The target is a gamma-glutamylcyclotransferase family protein from Verrucomicrobiales.

Target sequence: MRLFVYGTLKRGLCNHGWMAGQQFIAEARTAPEYRMVDCGGYPGMFAVKLGGVSILGEIWEVDEAGRQKLDILEDVEGGEYALEPVQLMDDNDAAATDGVMEPVYTYIYKWTVVRMPDAGTDWRT

Starting minibinder: MTELQKALENARIQAEAFPELGRDPRFRRVFGEAERAAAQGGPRGDRRLARANRELARIRHELVPPA

Computed backbone of the complex, before any changes:
Amino acid sequence: MRLFVYGTLKRGLCNHGWMAGQQFIAEARTAPEYRMVDCGGYPGMFAVKLGGVSILGEIWEVDEAGRQKLDILEDVEGGEYALEPVQLMDDNDAAATDGVMEPVYTYIYKWTVVRMPDAGTDWRT
Amino acid sequence: MTELQKALENARIQAEAFPELGRDPRFRRVFGEAERAAAQGGPRGDRRLARANRELARIRHELVPPA
């Protein structure tokens, strides 16, 4: 599957080792329909209806075993993040295969974001 | 299985998946308290388990931050 990563999994960041054996596709950015907050040293991205920004990240091809390990890291069972489709900017050649758009997924933060600081558009610390 | 018990089981799964978490002395101590609270049950046991689960999650996020 195609996965958009925007936080600690990006190349050069602290959890990137969890992407070992997966395939980097491209740098990318979301449509301006999202916000990102600092959840205490790690980011959470979520969709908004108004006032969204375009979040910078990376598209990866991830196999089923890789996804299962990432689901544990992202605490999907606990409901902290959920794997959901992401809207990317229209300039998405990396999302297209054979001229067909494939869905790209991301880990959307699901816990409350009240009182969390805005983290801007590019998690680099 | 209650939501509190599900959270404790999830913490066990995470400790198995992340050796740095499972070996951490603080995590191990609070995990033992959570197990004792679960065994106690009742309103007092549930309050203790809820507190322990929050601390387990805090330690997990410190040692193995997600996203």
């Amino acid at each position: 599957m195609r996965l958009f990563v925007y936080g600690t999994l990006k190349r050069g960041l602290c959890n990137h080792g969890w992407m070992a054996g997966q395939q980097f596709i491209a740098e990318a950015r979301t449509a301006p329909e999202y916000r990102m907050v600092d959840c205490g040293g790690y980011p959470g991205m979520f969709a908004v209806k108004l006032g969204g920004v375009s979040i910078l990240g990376e598209i990866w091809e991830v196999d089923e075993a890789g996804r299962q390990k990432l689901d544990i890291l992202e605490d999907v069972e606990g409901g902290e993040y959920a794997l959901e489709p992401v809207q990317l900017m229209d300039d998405n050649d990396a999302a297209a295969t054979d001229g067909v758009m494939e869905p790209v997924y991301t880990y959307i933060y699901k816990w409350t974001v009240v009182r969390m600081p805005d983290a801007g558009t590019d998690w680099r610390t | 299985m209650t939501e509190l018990q599900k959270a404790l089981e999830n913490a066990r799964i995470q400790a198995e998946a992340f050796p740095e978490l499972g070996r951490d002395p603080r995590f191990r101590r609070v995990f033992g308290e959570a197990e004792r609270a679960a065994a106690q049950g009742g309103p007092r046991g549930d309050r203790r388990l809820a507190r322990a689960n929050r601390e387990l999650a805090r330690i997990r996020h410190e040692l193995v931050p997600p996203a």

All structures and effects on binding described here were computed, not measured.

## Variant 1: N10R

Introduced into this binder, N10R was a predicted improvement for binding. Asn10, on binder helix 1, had hydrogen-bonded to target Asp75 and rested against Glu77. Arginine made a salt bridge with Asp75 and reached Gly78 as well as Glu77. Its positive charge probably suited this acidic patch, and the variant became the incumbent.

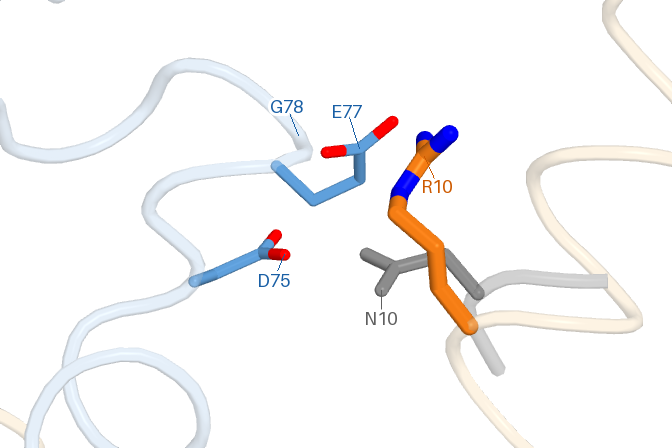
N10R, with the old side chain gray, the new one orange, and target Asp75, Glu77 and Gly78 blue. In every panel, a dashed line is a polar contact in that particular model; the text follows the consensus of the predictions, so the two can differ.

## Variant 2: P65L

In the P65L variant, predicted recognition of the target was poorer. In the binder's C-terminal tail, leucine kept proline's backbone hydrogen bond to target Asn15 and its contact with Tyr42, so the local contacts did not explain the drop. Proline, which stayed, may have helped by stiffening the tail.

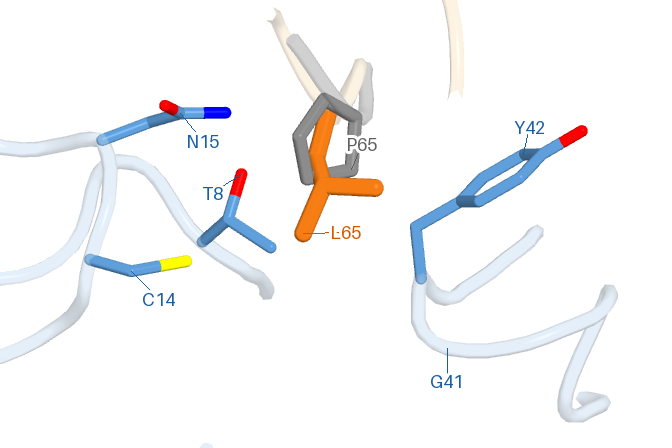
P65L beside target Thr8, Asn15 and Tyr42.

## Variant 3: E62R

Modelled binding after E62R moved upward relative to the incumbent. Neither side chain at this helix 4 position touched the target steadily, so the benefit was presumably indirect. Binder Gln14 gained a hydrogen bond to target Asp75, and binder His61 one to target Tyr42. Binder Arg60 traded its bond to the target's Leu73 backbone for a salt bridge with Asp75. The change was carried forward.

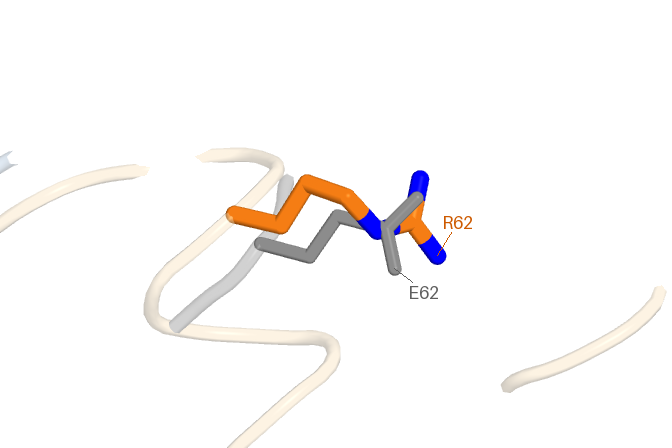
E62R, with no target residue near enough to draw.

## Variant 4: P65W/A67H

The paired change P65W/A67H appeared to hurt predicted binding. Binder Pro65 and Ala67 had tied the tail's backbone to target Gly7, Thr8, Asn15 and Glu74. In a shifted pose, the tryptophan lay against target Gly17 and Trp18 and made a backbone bond with Cys14, while the histidine found no steady partner. Neither change could be blamed alone, and both were dropped.

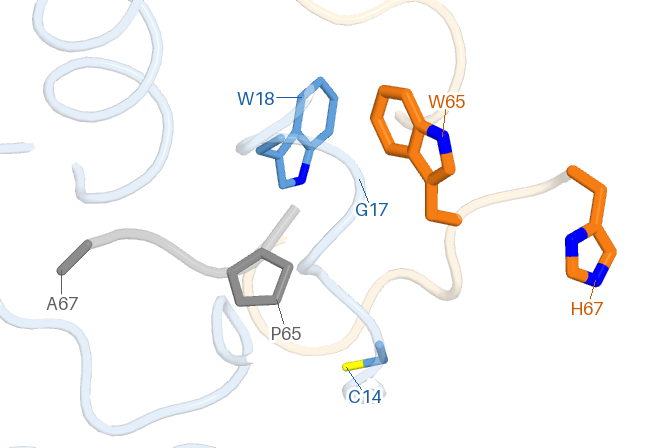
P65W/A67H near target Cys14, Gly17 and Trp18, with the old binder laid onto the new pose.

## Variant 5: R10N

Against the incumbent, R10N was predicted to leave a far poorer binder. The reversion reduced the salt bridge with target Asp75 to a hydrogen bond and gave up Gly78, reinforcing the case for a long, positive side chain. Binder Arg10 stayed.

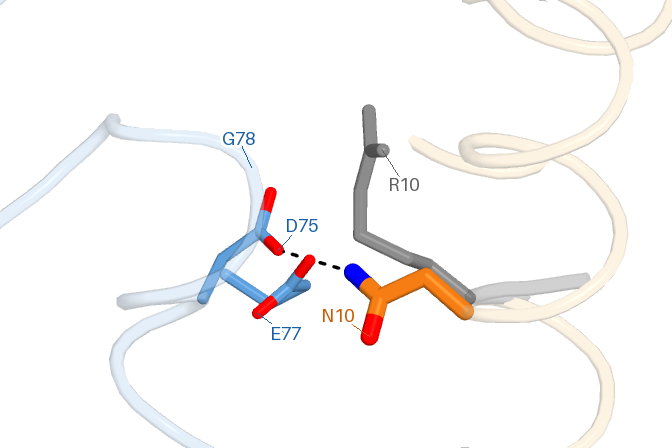
R10N beside target Asp75, Glu77 and Gly78.

## Variant 6: A67Y

At the binder's last residue, A67Y was a large setback for predicted binding. Alanine had nestled among target Tyr6, Pro43 and Tyr81, its backbone bonded to Gly7, Thr8 and Glu74. With tyrosine the binder could not be placed reliably, perhaps because the ring was too big for that niche. Alanine was retained.

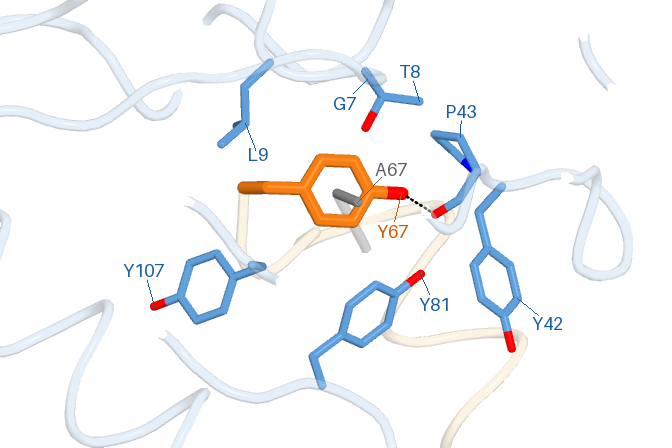
A67Y with target Gly7, Thr8, Pro43 and Tyr81.

## Variant 7: P66W

In the P66W variant, computed recognition was much poorer. Binder Pro66 had sat against target Tyr42, Glu74 and Tyr81, with a backbone hydrogen bond to Thr8. The new pose was uncertain, leaving no dependable contacts to compare, and tryptophan was discarded.

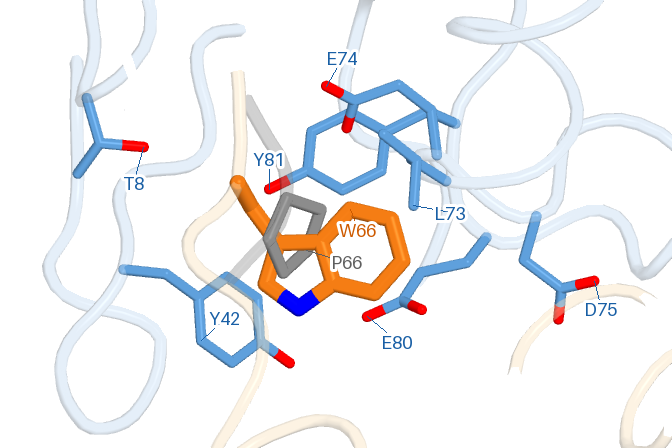
P66W among target Thr8, Tyr42, Glu74 and Tyr81.

## Variant 8: P66I

After P66I, modelled binding fell far below the incumbent's. Isoleucine only grazed target Gly7, Thr8, Leu9, Leu73 and Glu74, without proline's backbone bond or its contacts with the tyrosines. Hydrophobicity alone was apparently insufficient, and proline stayed.

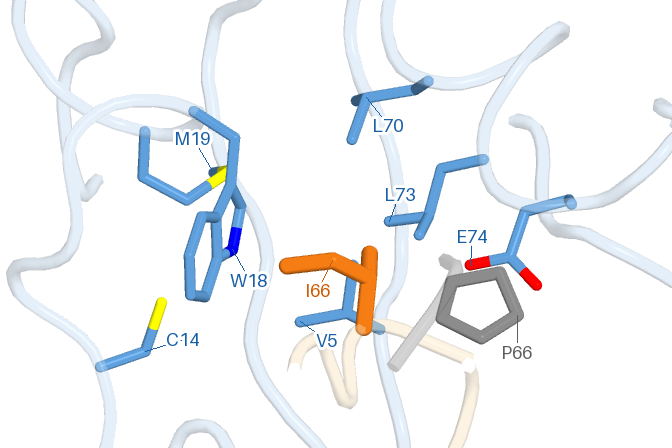
P66I near target Trp18, Leu73 and Glu74, with the old binder laid onto the new pose.

## Variant 9: V64R

V64R looked very damaging to predicted binding. Val64, in the binder's tail, had merely brushed target Asn15 and Leu73, yet arginine left the pose unresolved. Losing such light contacts hardly explained the drop, though a long cation may have been hard to accommodate. The incumbent stood.

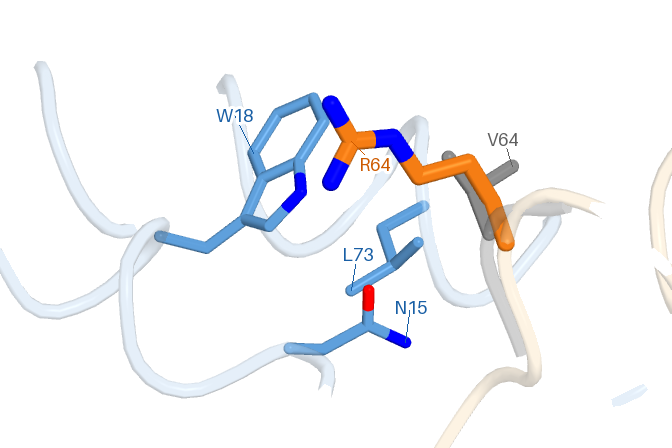
V64R beside target Asn15, Trp18 and Leu73.

## Variant 10: P66V

P66V was predicted to make a much weaker binder than the incumbent, and was dropped. No trustworthy pose emerged. Since even compact valine failed, bulk seemed an incomplete explanation at this position. More likely, proline's ring both shaped the tail and fitted against target Tyr42 and Tyr81.

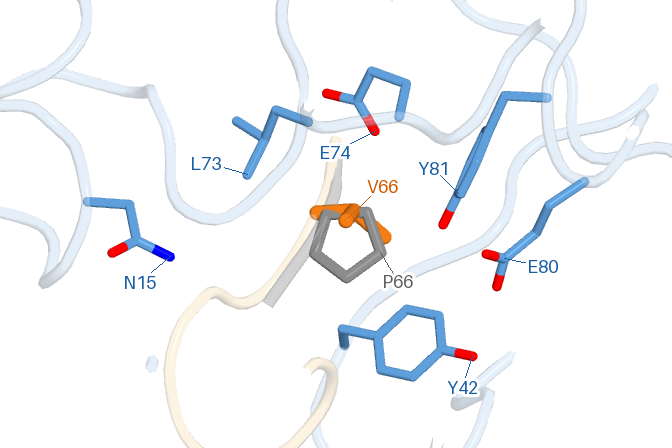
P66V with target Tyr42, Glu74 and Tyr81.

## Variant 11: H61F

Introduced into helix 4, H61F was a major predicted setback. Binder His61 had hydrogen-bonded to target Tyr42 and Glu80 while lying against both and Trp111. Phenylalanine, whose ring lacks polar atoms, only leaned on Tyr42, and binder Arg60 lost its salt bridges to target Asp75 and Glu80. Aromatic character seemed not to be enough, so histidine remained.

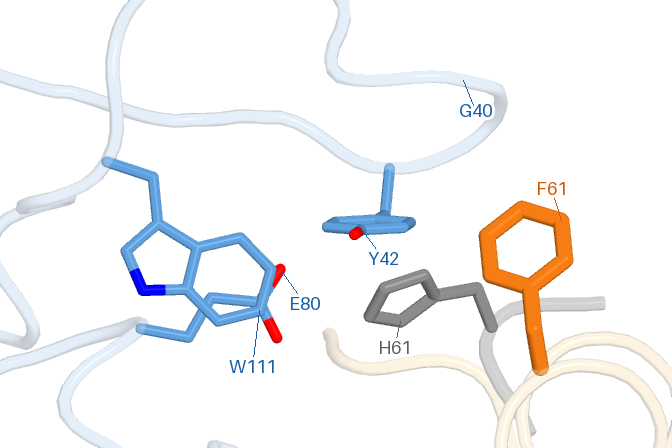
H61F beside target Tyr42, Glu80 and Trp111.

## Variant 12: H61N

With H61N, predicted recognition of the target was far poorer. Asparagine preserved the hydrogen bond and packing with target Tyr42 but lost Glu80 and Trp111, suggesting that histidine's value lay in engaging these neighbours together. The change was not kept.

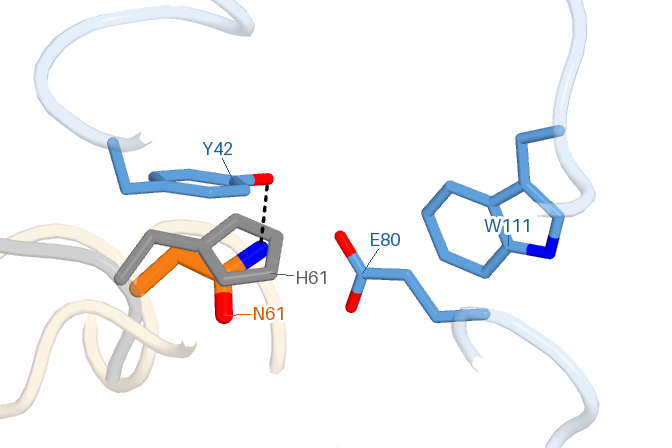
H61N beside target Tyr42, Glu80 and Trp111.

## Variant 13: V64L

Modelled binding rose with V64L. Leucine still touched the target only lightly, but added Trp18 to Asn15 and Leu73, and binder Ala17 gained a backbone hydrogen bond to target Lys69. The extra reach may have helped, though the contacts offered only a thin explanation. This became the incumbent.

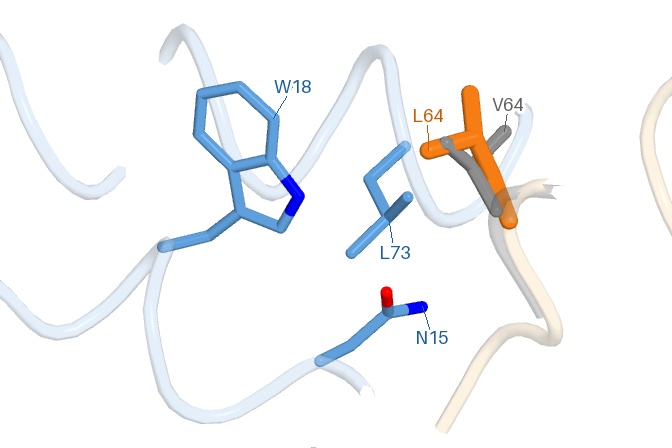
V64L near target Asn15, Trp18 and Leu73.

## Variant 14: A57Q/L64E

Together, A57Q/L64E appeared to help predicted binding. On binder helix 4, Gln57 reached target Trp111, where alanine had made no steady contact. Binder Glu64 replaced leucine's glancing contacts with hydrogen bonds to target Asn15 and Trp18, and lay against the latter. Both target side chains can donate hydrogen bonds, which might explain why glutamate fitted where arginine had not. Both changes were carried forward, their separate contributions unknown.

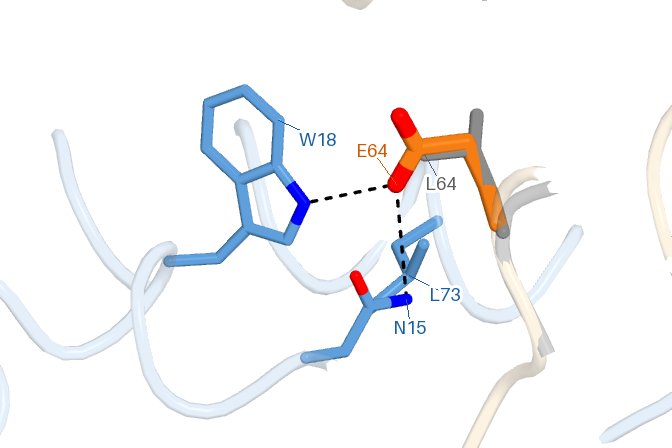
L64E with target Asn15, Trp18 and Leu73.

## Variant 15: H61L

Against the new incumbent, H61L was expected to give a far poorer binder. The complex could not be modelled with confidence. Leucine's side chain cannot reproduce histidine's hydrogen bonds to target Tyr42 and Glu80, a plausible cause, and it was rejected.

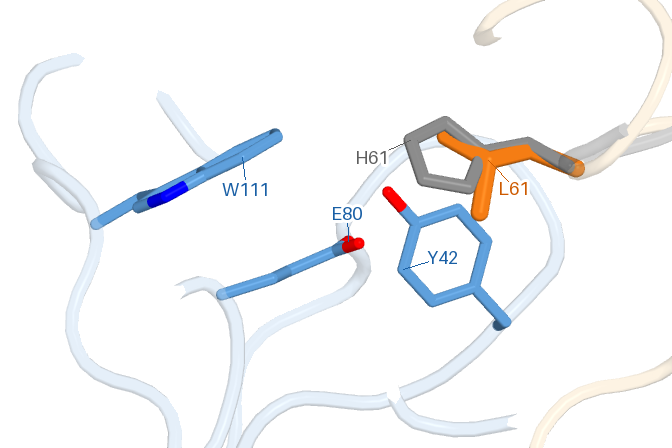
H61L laid onto the earlier design's pose, with target Tyr42, Glu80 and Trp111.

## Variant 16: Q14F/H61K

Introduced together, Q14F/H61K dealt predicted binding a large setback. On helix 1, phenylalanine kept glutamine's contact with target Ile72 but lost the hydrogen bond to Asp75. Lysine still bonded to target Tyr42 and formed a salt bridge with Glu80, but neither it nor binder Gln57 held target Trp111. Either change could have been responsible, and neither was kept.

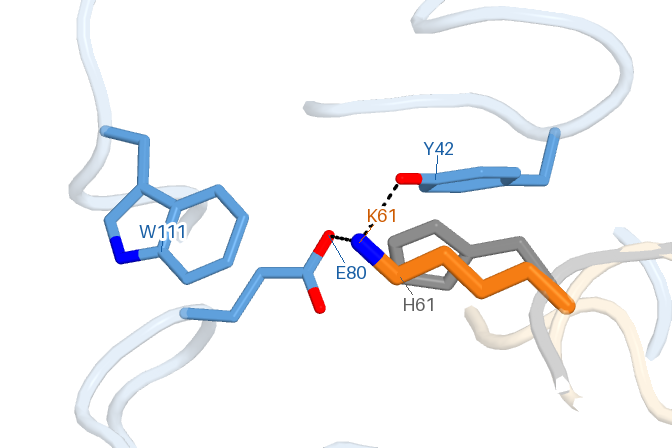
H61K beside target Tyr42, Glu80 and Trp111.

## Variant 17: A67M

In the A67M variant, modelled recognition was much worse. Like tyrosine, methionine left the binder's placement in doubt. Even a flexible side chain seemed too large for the space by target Tyr6, Pro43 and Tyr81, and alanine stayed.

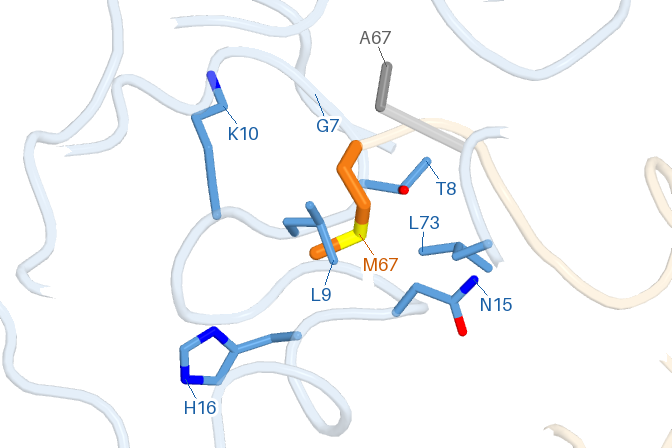
A67M laid onto the earlier design's pose, near target Gly7, Thr8, Leu9 and Asn15.

## Variant 18: Q14G

Computed binding moved sharply downward after Q14G. Glycine lost the hydrogen bond to target Asp75 and scarcely reached Ile72, while binder Ala17 and Phe18 let go of target Lys69. Glycine may also have loosened helix 1. The incumbent held.

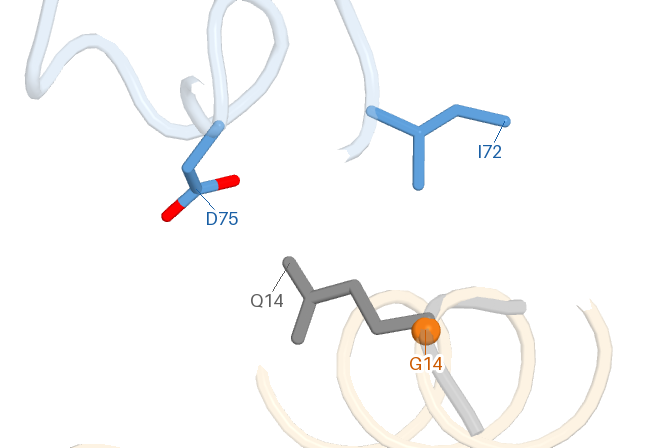
Q14G beside target Ile72 and Asp75.

## The final design

The best design was variant 14, carrying N10R/A57Q/E62R/V64E relative to the start. It had a confidently modelled interface and was predicted to bind far better than the starting minibinder.

Final sequence: MTELQKALERARIQAEAFPELGRDPRFRRVFGEAERAAAQGGPRGDRRLARANRELQRIRHRLEPPA

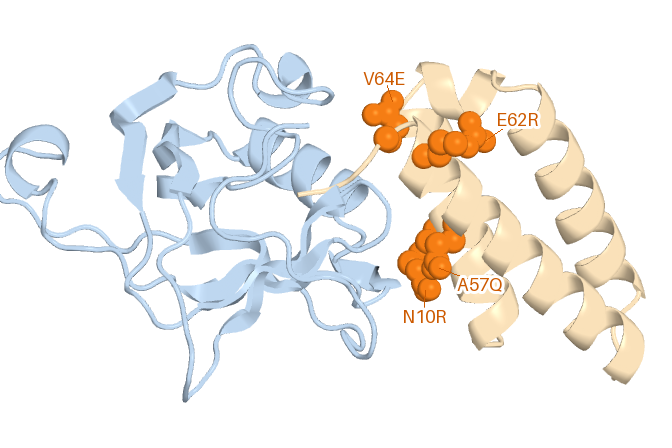
The final complex, with the target pale blue, the binder pale orange and side chains that differ from the start as orange spheres.

## What this target wants

On the binder's helices, the predictions favored positive and polar side chains facing the target's acidic residues. Binder Arg10, Gln14 and Arg60 converged on target Asp75, while binder His61 joined target Tyr42, Glu80 and Trp111 as no tested replacement did. Binder Ile13, Ala17 and Phe18, never varied, supplied nonpolar contact around target Ile72. Binder Arg62 was favored without a steady contact of its own, and Gln57 and Glu64 were favored as a pair, reaching target Trp111 and the Asn15 and Trp18 site respectively.

In the binder's tail, the predictions favored rigid prolines at 65 and 66 and a small alanine at 67, presenting backbone to the target's loop around Thr8. They argued against replacing either proline or His61, adding bulk at 67, and placing arginine at 64, asparagine at 10 or glycine at 14.